Biochemist: The target is lipoate protein ligase from Aquificaceae, possibly just one domain of it: MIEVRTGAENMTIDWENLLALEEGRREPTKRIYMWSEPTISIGYSQKPREFALPVIRRPTGGGALVHGWDISFSLVDYKEVWGRSFTDIYRNFSERLVDTFRKMGINVELHKQRGNQTHHYFCFFYPNFGELTVGGKKFVACAMRTLKTAFLVHGSVFLNFDYFMLSQITQVPQEELKGRIVCAEEMGLGKEEILQVLCESL

The starting binder is a nanobody of 118 residues: QVQLVESGGGLVQPGGSLRLSCVDSRSDLSKYITNWYRQAPGKERELVAALFDETSKIYADSVKGRFTISRDNAKNTVYLQMRDLKPEDTAVYYCNLVSLESGEITPWGQGTQVTVSS

Predicted starting complex, target first:
């Protein structure tokens, strides 16, 4: 059920699914996937930087994210099914995730404001509109792109961190990371519980 | 008004090569995702290749290893280099752009015919 692919493959599939729906060649799609190797994804407008990891550009906005310790998801659907505006669609999708997590006893919160003026290259440092937190720490990262009639929302649920590795990759002290992000393993949750939430939410 | 012009098609023998071009004199290509499609007679238009940036390219399984997408921002031109052409590659080839900023997709052009015949 969970696909495991490279970052290039994952972003290619999400992009093709969006294009195909917009052009009437495919039905709405959903994916739950993992990354076959640690990878950095960057937002469509971010300036590239060199890292010791593969770097892949997303067709969606936002800051850079380190993958390899997460379960990712994507949904491609028609905008009219979800709402009238970018903001409404994104909120409605994110609220579905919140509701499903809460039904499973996980007290996530939806971040409802745009991010602070502090802009780190990595999105770990600030929750943005439509992302989910636990105790103020980012737990789910999301990004969305709309076309004329269709949209793609994709994101990652943080599953199990290696804070030493993340610190080396991002050049952020481990203690600062521990203050800003949280993963499922830290809450006593495993891949199976996260997969269940994603299957019920998508 | 953004209008794309595809060129470089033609008649070629199996195993041959062609280089398709897609030109838009008004666009800064670095702000777009570039796609190449093809449509064979009686078939639906399909994505052949996409270029997100120089390090992020995708290809349909049927063309991997034989086709290469690239761009020259100074010339506002996107290329599709096709090698080891097969009769199954016969189609009209189209390009389009998707704005990274707005999500707008450019209209289809006339395309360029590629015919691979023995």

How does it sit?

Structural biologist: Every structure and binding outcome here is computed, not measured. Numbering runs sequentially along each chain, with no antibody scheme. The binder's I33, F52 and V98 rest against the target's helical W15, to which N35 hydrogen-bonds, and I33 and F52 also reach target P59. In CDR2, D53 forms a salt bridge with target R57, S56 hydrogen-bonds to that arginine's backbone, and I58 lies against target T12. Framework L47 meets target E16, while L100 in CDR3 contacts target Y44 and R145.

Biochemist: Each round is judged against the best design so far, the template, and substitutions are always in the binder. What does K57A do?

Structural biologist: The binder's K57, in CDR2, has no steady contact with the target. With alanine there, the modelled interface improves greatly, and this becomes the template. A57 only grazes target I56, but the L47 backbone gains a hydrogen bond to target E16, and I58 now reaches W15. The benefit seems indirect: removing a long, charged side chain may let its neighbours settle closer.

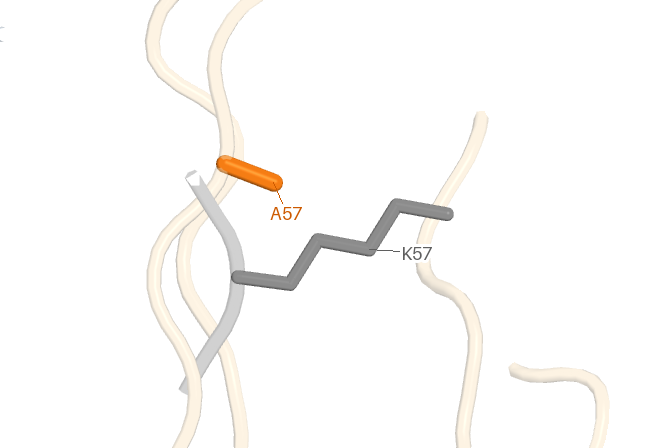
K57A, with the old side chain gray and the new one orange; target residues, blue in close-ups, are too distant to be drawn here. The close-ups each come from a single predicted structure, whose polar contacts are dashed; a bond that most other predictions lack is treated as absent in the text.

Biochemist: What about G103D with E104D, in CDR3?

Structural biologist: G103 brushes target E22, L147 and K148, and E104 lies against K148 in a salt bridge. Predicted binding is essentially unchanged, so the template stays. D104 keeps the bridge. D103 adds one to target K79, hydrogen-bonds to T146 and pairs backbones with K148. However, F52 loses W15, I105 loses target E22, and the binder's R45 comes near the like-charged target R25. Gains and losses may cancel.

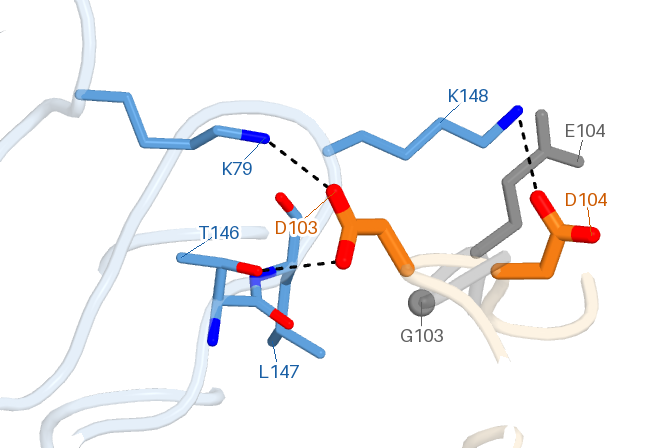
G103D and E104D with target K79, T146, L147 and K148.

Biochemist: And E104D paired with I58Q?

Structural biologist: I58 sits against target T12 and W15, and E104 has its bridge to K148. The pair is predicted to be severely damaging, and the model cannot place the binder reliably. Since E104D is tolerated alongside G103D, I suspect the glutamine, a polar amide put where a hydrocarbon covers the helix, though this round doesn't separate them.

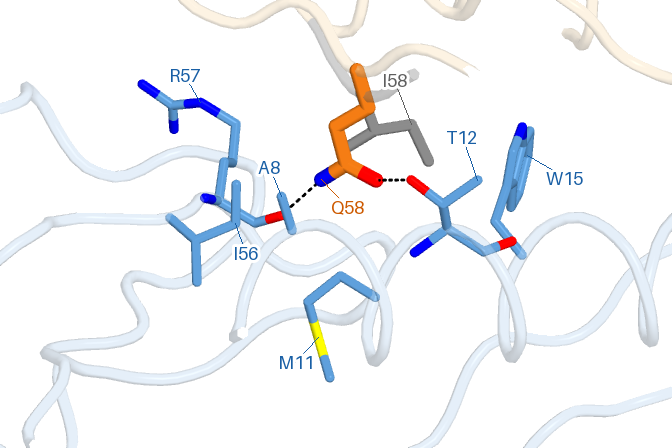
I58Q with target A8, M11, T12, W15, I56 and R57.

Biochemist: How does G103V fare by itself?

Structural biologist: It replaces the glycine that skims target E22, L147 and K148. The variant is far less likely to bind, by the model, and has no dependable pose. Aspartate is accommodated in its double substitution, so glycine isn't indispensable. Valine branches right beside the backbone, which may distort the loop, and it offers nothing to the nearby lysines.

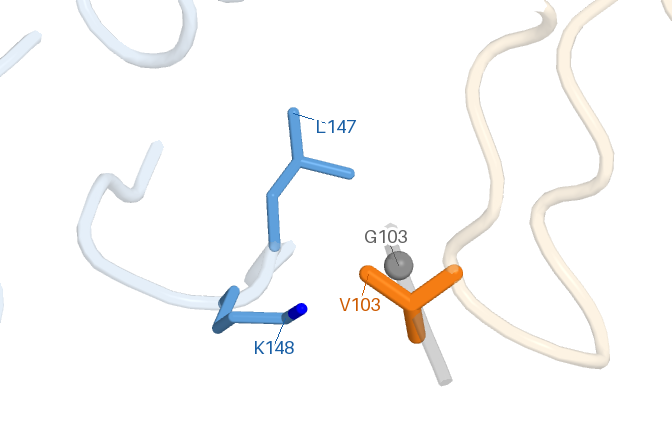
G103V with target L147 and K148.

Biochemist: What happens with I33V and S56R together?

Structural biologist: I33, in CDR1, leans on target W15, while S56 touches and hydrogen-bonds to target R57. This design underperforms badly in silico. V33 still reaches W15, but R56 gives up the hydrogen bond and sets its positive charge beside R57. The L47 bond to E16 also goes. Repulsion is a plausible cause, although the smaller valine could contribute.

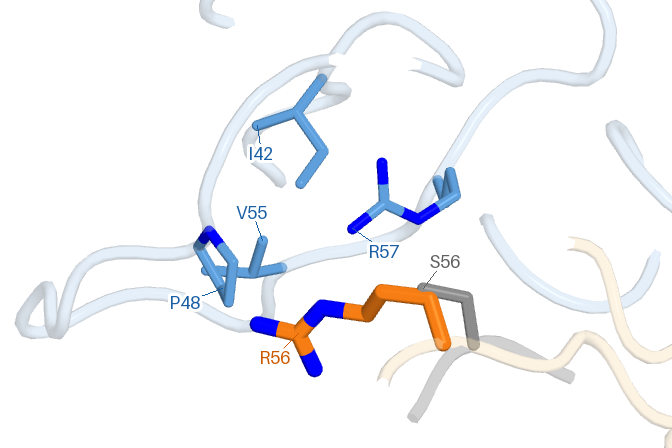
S56R with target I42, P48, V55 and R57.

Biochemist: What does F52V do in CDR2?

Structural biologist: F52 nestles among target W15, Y44, R57 and P59, and its backbone hydrogen-bonds to Y44. Predicted binding is sharply reduced, and no trustworthy pose emerges. Valine is hydrophobic too, but probably too short to span those residues as a flat ring does.

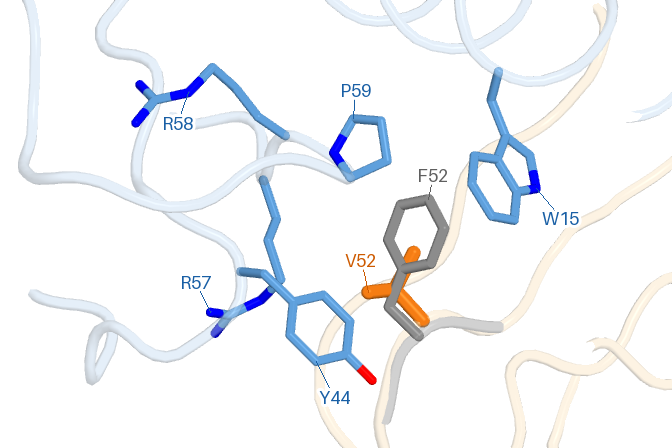
F52V with target W15, Y44, R57, R58 and P59.

Biochemist: And A57S?

Structural biologist: The template's A57 only just reaches target I56. Serine is predicted to be tolerated, with no real gain, so alanine stays. S57 makes no lasting contact. Two small residues behaving alike suggests that the earlier gain comes from losing the lysine.

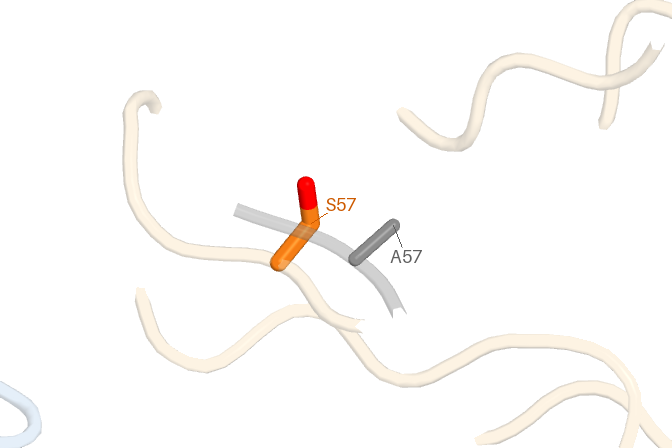
A57S, with no target residue near enough to be drawn.

Biochemist: What about S56F combined with N96P?

Structural biologist: S56 has its hydrogen bond to target R57, and N96, in CDR3, has one to target E23. The modelled interface deteriorates. F56 lies against target Y44, R57 and R58, while P96 makes no steady contact. The binder's W108 picks up E23, but the L47 bond to E16 is lost. The added packing may not repay the missing hydrogen bonds, or proline may strain the base of CDR3; the two substitutions can't be disentangled.

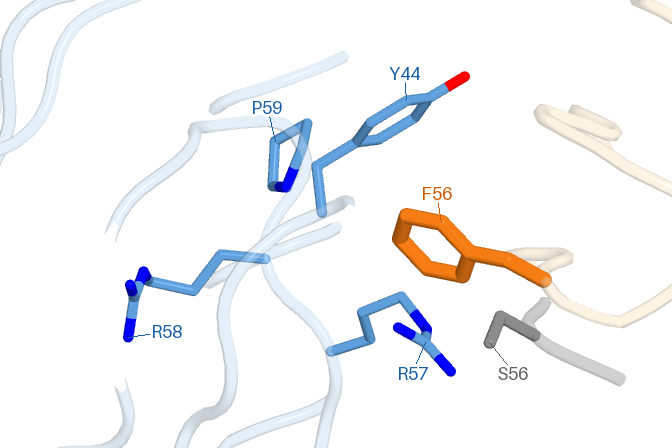
S56F with target Y44, R57, R58 and P59.

Biochemist: How does G103I turn out?

Structural biologist: The glycine again has just its light contact with target E22, L147 and K148. With isoleucine, predicted binding is greatly reduced and the binder's placement is uncertain. Like valine, it is nonpolar and branched next to the backbone, a combination this position seems to reject.

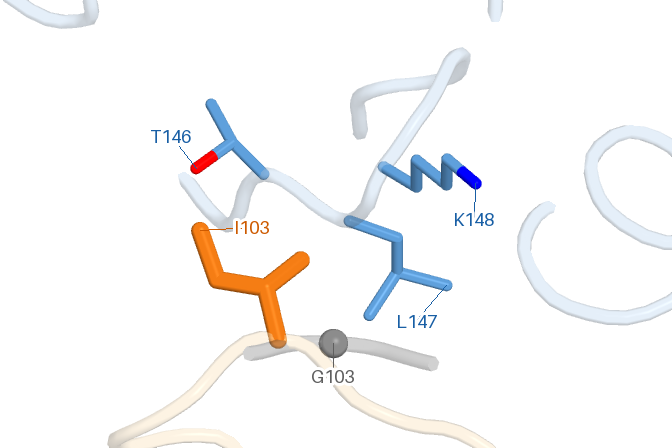
G103I with target T146, L147 and K148.

Biochemist: And F52T?

Structural biologist: This removes the ring lying among target W15, Y44, R57 and P59. It is predicted to be highly damaging, leaving no credible pose. Threonine is about the size of valine but polar, so their shared result points to the missing ring more than to polarity.

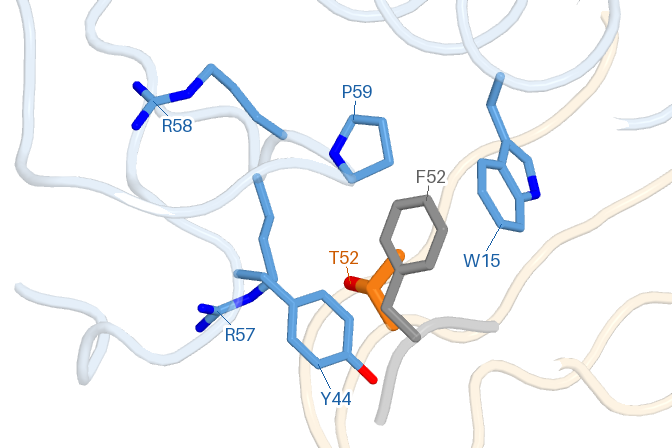
F52T with target W15, Y44, R57, R58 and P59.

Biochemist: What does I33Y do on its own?

Structural biologist: I33 rests on target W15 in the template. The tyrosine variant underperforms in silico. Y33 keeps W15, extends to target Y44 and R145, and even hydrogen-bonds to R145, so the contacts don't explain the decline. A broader footprint needn't mean better predicted binding.

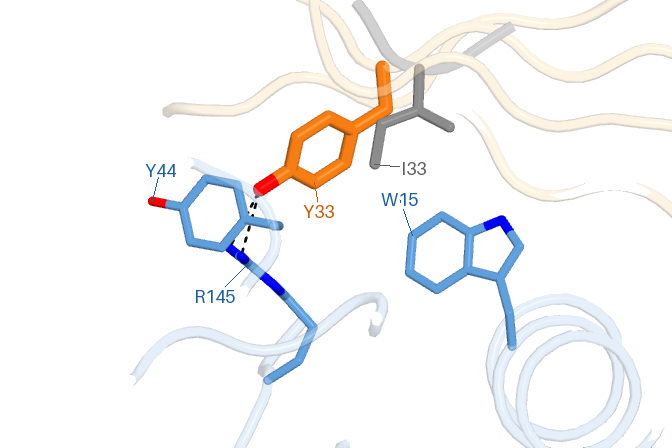
I33Y with target W15, Y44 and R145.

Biochemist: What about F52Y?

Structural biologist: It adds a hydroxyl to the ring that meets target W15, Y44, R57 and P59. The design is less likely to bind, by the model, though the drop is milder than with valine or threonine. Y52 lies against R57, R58 and P59, having lost W15 and Y44. I58 gains target I56, while L47 loses its bond to E16. The hydroxyl probably doesn't fit where the ring tip sits and displaces the ring.

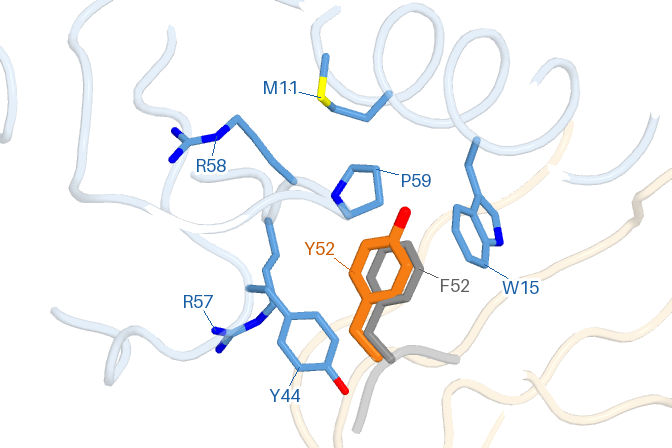
F52Y with target M11, W15, Y44, R57, R58 and P59.

Biochemist: How does V98L fare, in CDR3?

Structural biologist: V98 is another residue against target W15. With leucine, the modelled interface deteriorates markedly. L98 still touches W15 and adds target L147, which hardly accounts for that. My guess is that the longer side chain crowds a close fit.

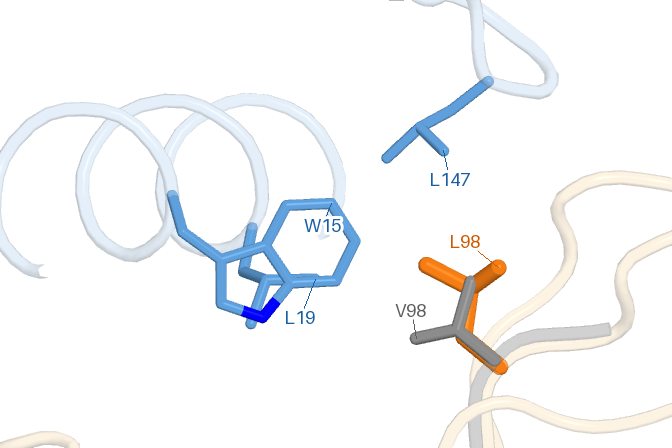
V98L with target W15, L19 and L147.

Biochemist: And K31R together with D53E?

Structural biologist: K31, in CDR1, has no steady target contact, and D53 forms the salt bridge with target R57. The pair outperforms the template by a wide margin in silico, and both are carried forward. R31 makes no steady contact either. E53 gives up the bridge and lies against target Y44 and S45. Framework Y37 now touches target E16 and hydrogen-bonds to it and to R25, while the binder's E44 loses a salt bridge to target R26 and L47 loses its bond to E16. The longer glutamate may reseat the binder, but neither substitution is tested alone.

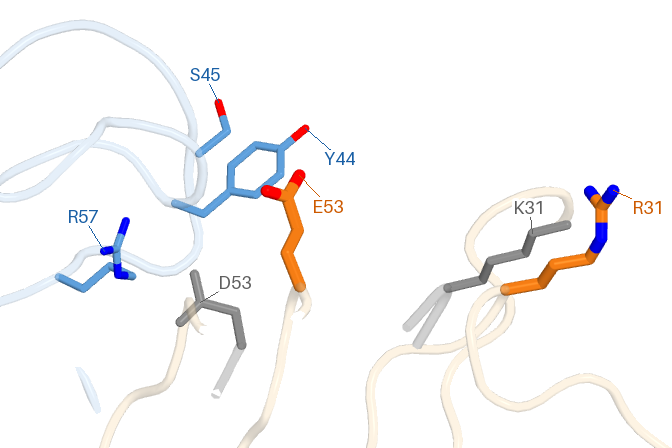
D53E and K31R with target Y44, S45 and R57.

Biochemist: What does I58L do on that template?

Structural biologist: I58 now contacts target T12, W15 and R57. Predicted binding is improved, and leucine joins the template. L58 lies against target M11, T12 and I56. F52 gains R57 and leaves R145, and the binder's D61 stops packing against target E9. Leucine stays hydrophobic but branches farther out, which seems to suit the patch between the helix and the strand.

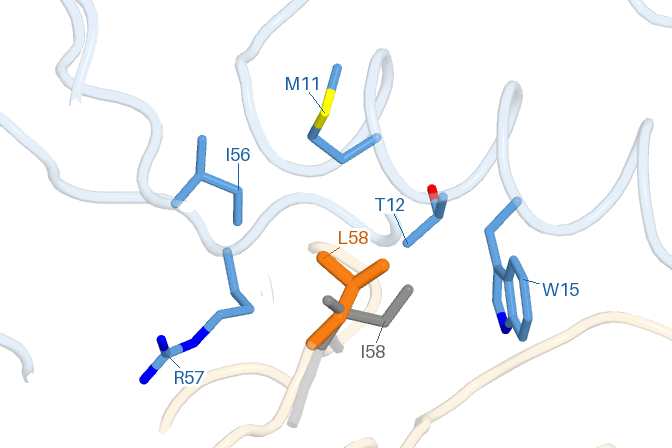
I58L with target M11, T12, W15, I56 and R57.

Biochemist: What about N35K, in CDR1?

Structural biologist: N35 hydrogen-bonds to target W15. Lysine is predicted to be very damaging, and the model settles on no reliable pose. Asparagine can accept a hydrogen bond from the indole NH, whereas lysine cannot, and it would probably bury a charge in a tight space.

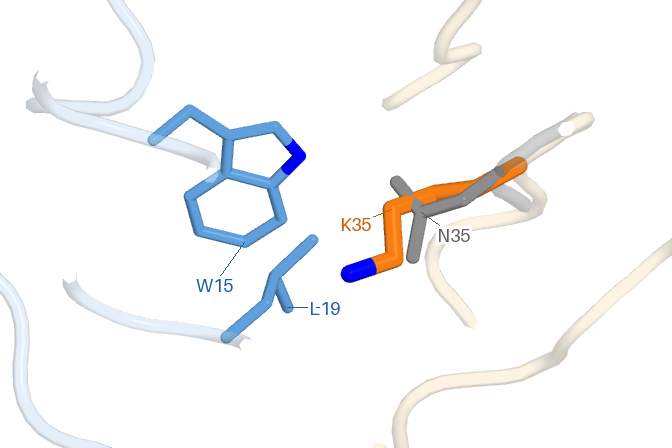
N35K overlaid on the template's pose, with target W15 and L19.

Biochemist: And A50H, in CDR2?

Structural biologist: A50 makes only glancing contact with target W15. The histidine variant is much less likely to bind, by the model, and cannot be positioned with confidence. That light contact may mark a space with room for a methyl group but not a ring.

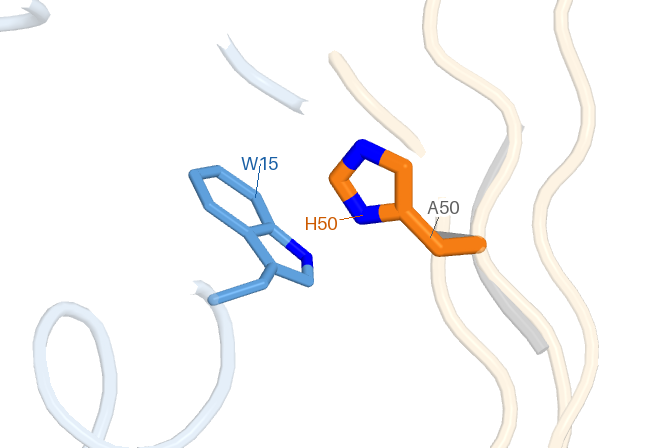
A50H overlaid on the template's pose, with target W15.

Biochemist: Which design comes out best overall?

Structural biologist: The one carrying K31R, D53E, K57A and I58L, which far outperforms the start in silico and has a confidently predicted interface: QVQLVESGGGLVQPGGSLRLSCVDSRSDLSRYITNWYRQAPGKERELVAALFEETSALYADSVKGRFTISRDNAKNTVYLQMRDLKPEDTAVYYCNLVSLESGEITPWGQGTQVTVSS

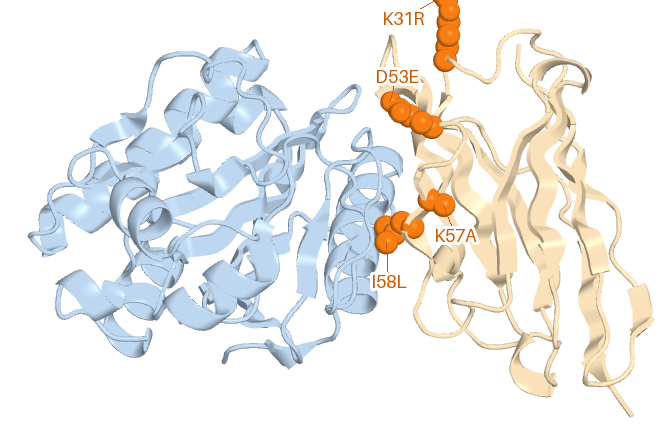
The final complex, with the target pale blue, the binder pale orange and the side chains that differ from the start as orange spheres.

Biochemist: So what does this target want from a binder?

Structural biologist: The predictions favor a close fit around target W15, with the binder's I33, L47 and F52 against it and N35 supplying a hydrogen bond. Position 52 does best with phenylalanine, which also spans target Y44, R57 and P59. Around that core, they favor leucine at 58 against target M11, T12 and I56, a small residue at 57, and glutamate at 53 beside Y44 and S45, seen only together with R31. The best design also keeps S56 hydrogen-bonded to target R57 and Y37 to E16 and R25. In CDR3, it has glycine at 103, an acid at 104 for target K148, and I105 against target L19, E22 and E23.

The predictions disfavor the larger side chains tried at binder positions 33, 35, 50 and 98, all bordering W15, along with a short residue or an added hydroxyl at 52 and branched hydrophobes at 103. Less certainly, because they come in pairs, they argue against glutamine at 58, arginine or phenylalanine at 56, and proline at 96. In the model, fit matters more than extra contacts.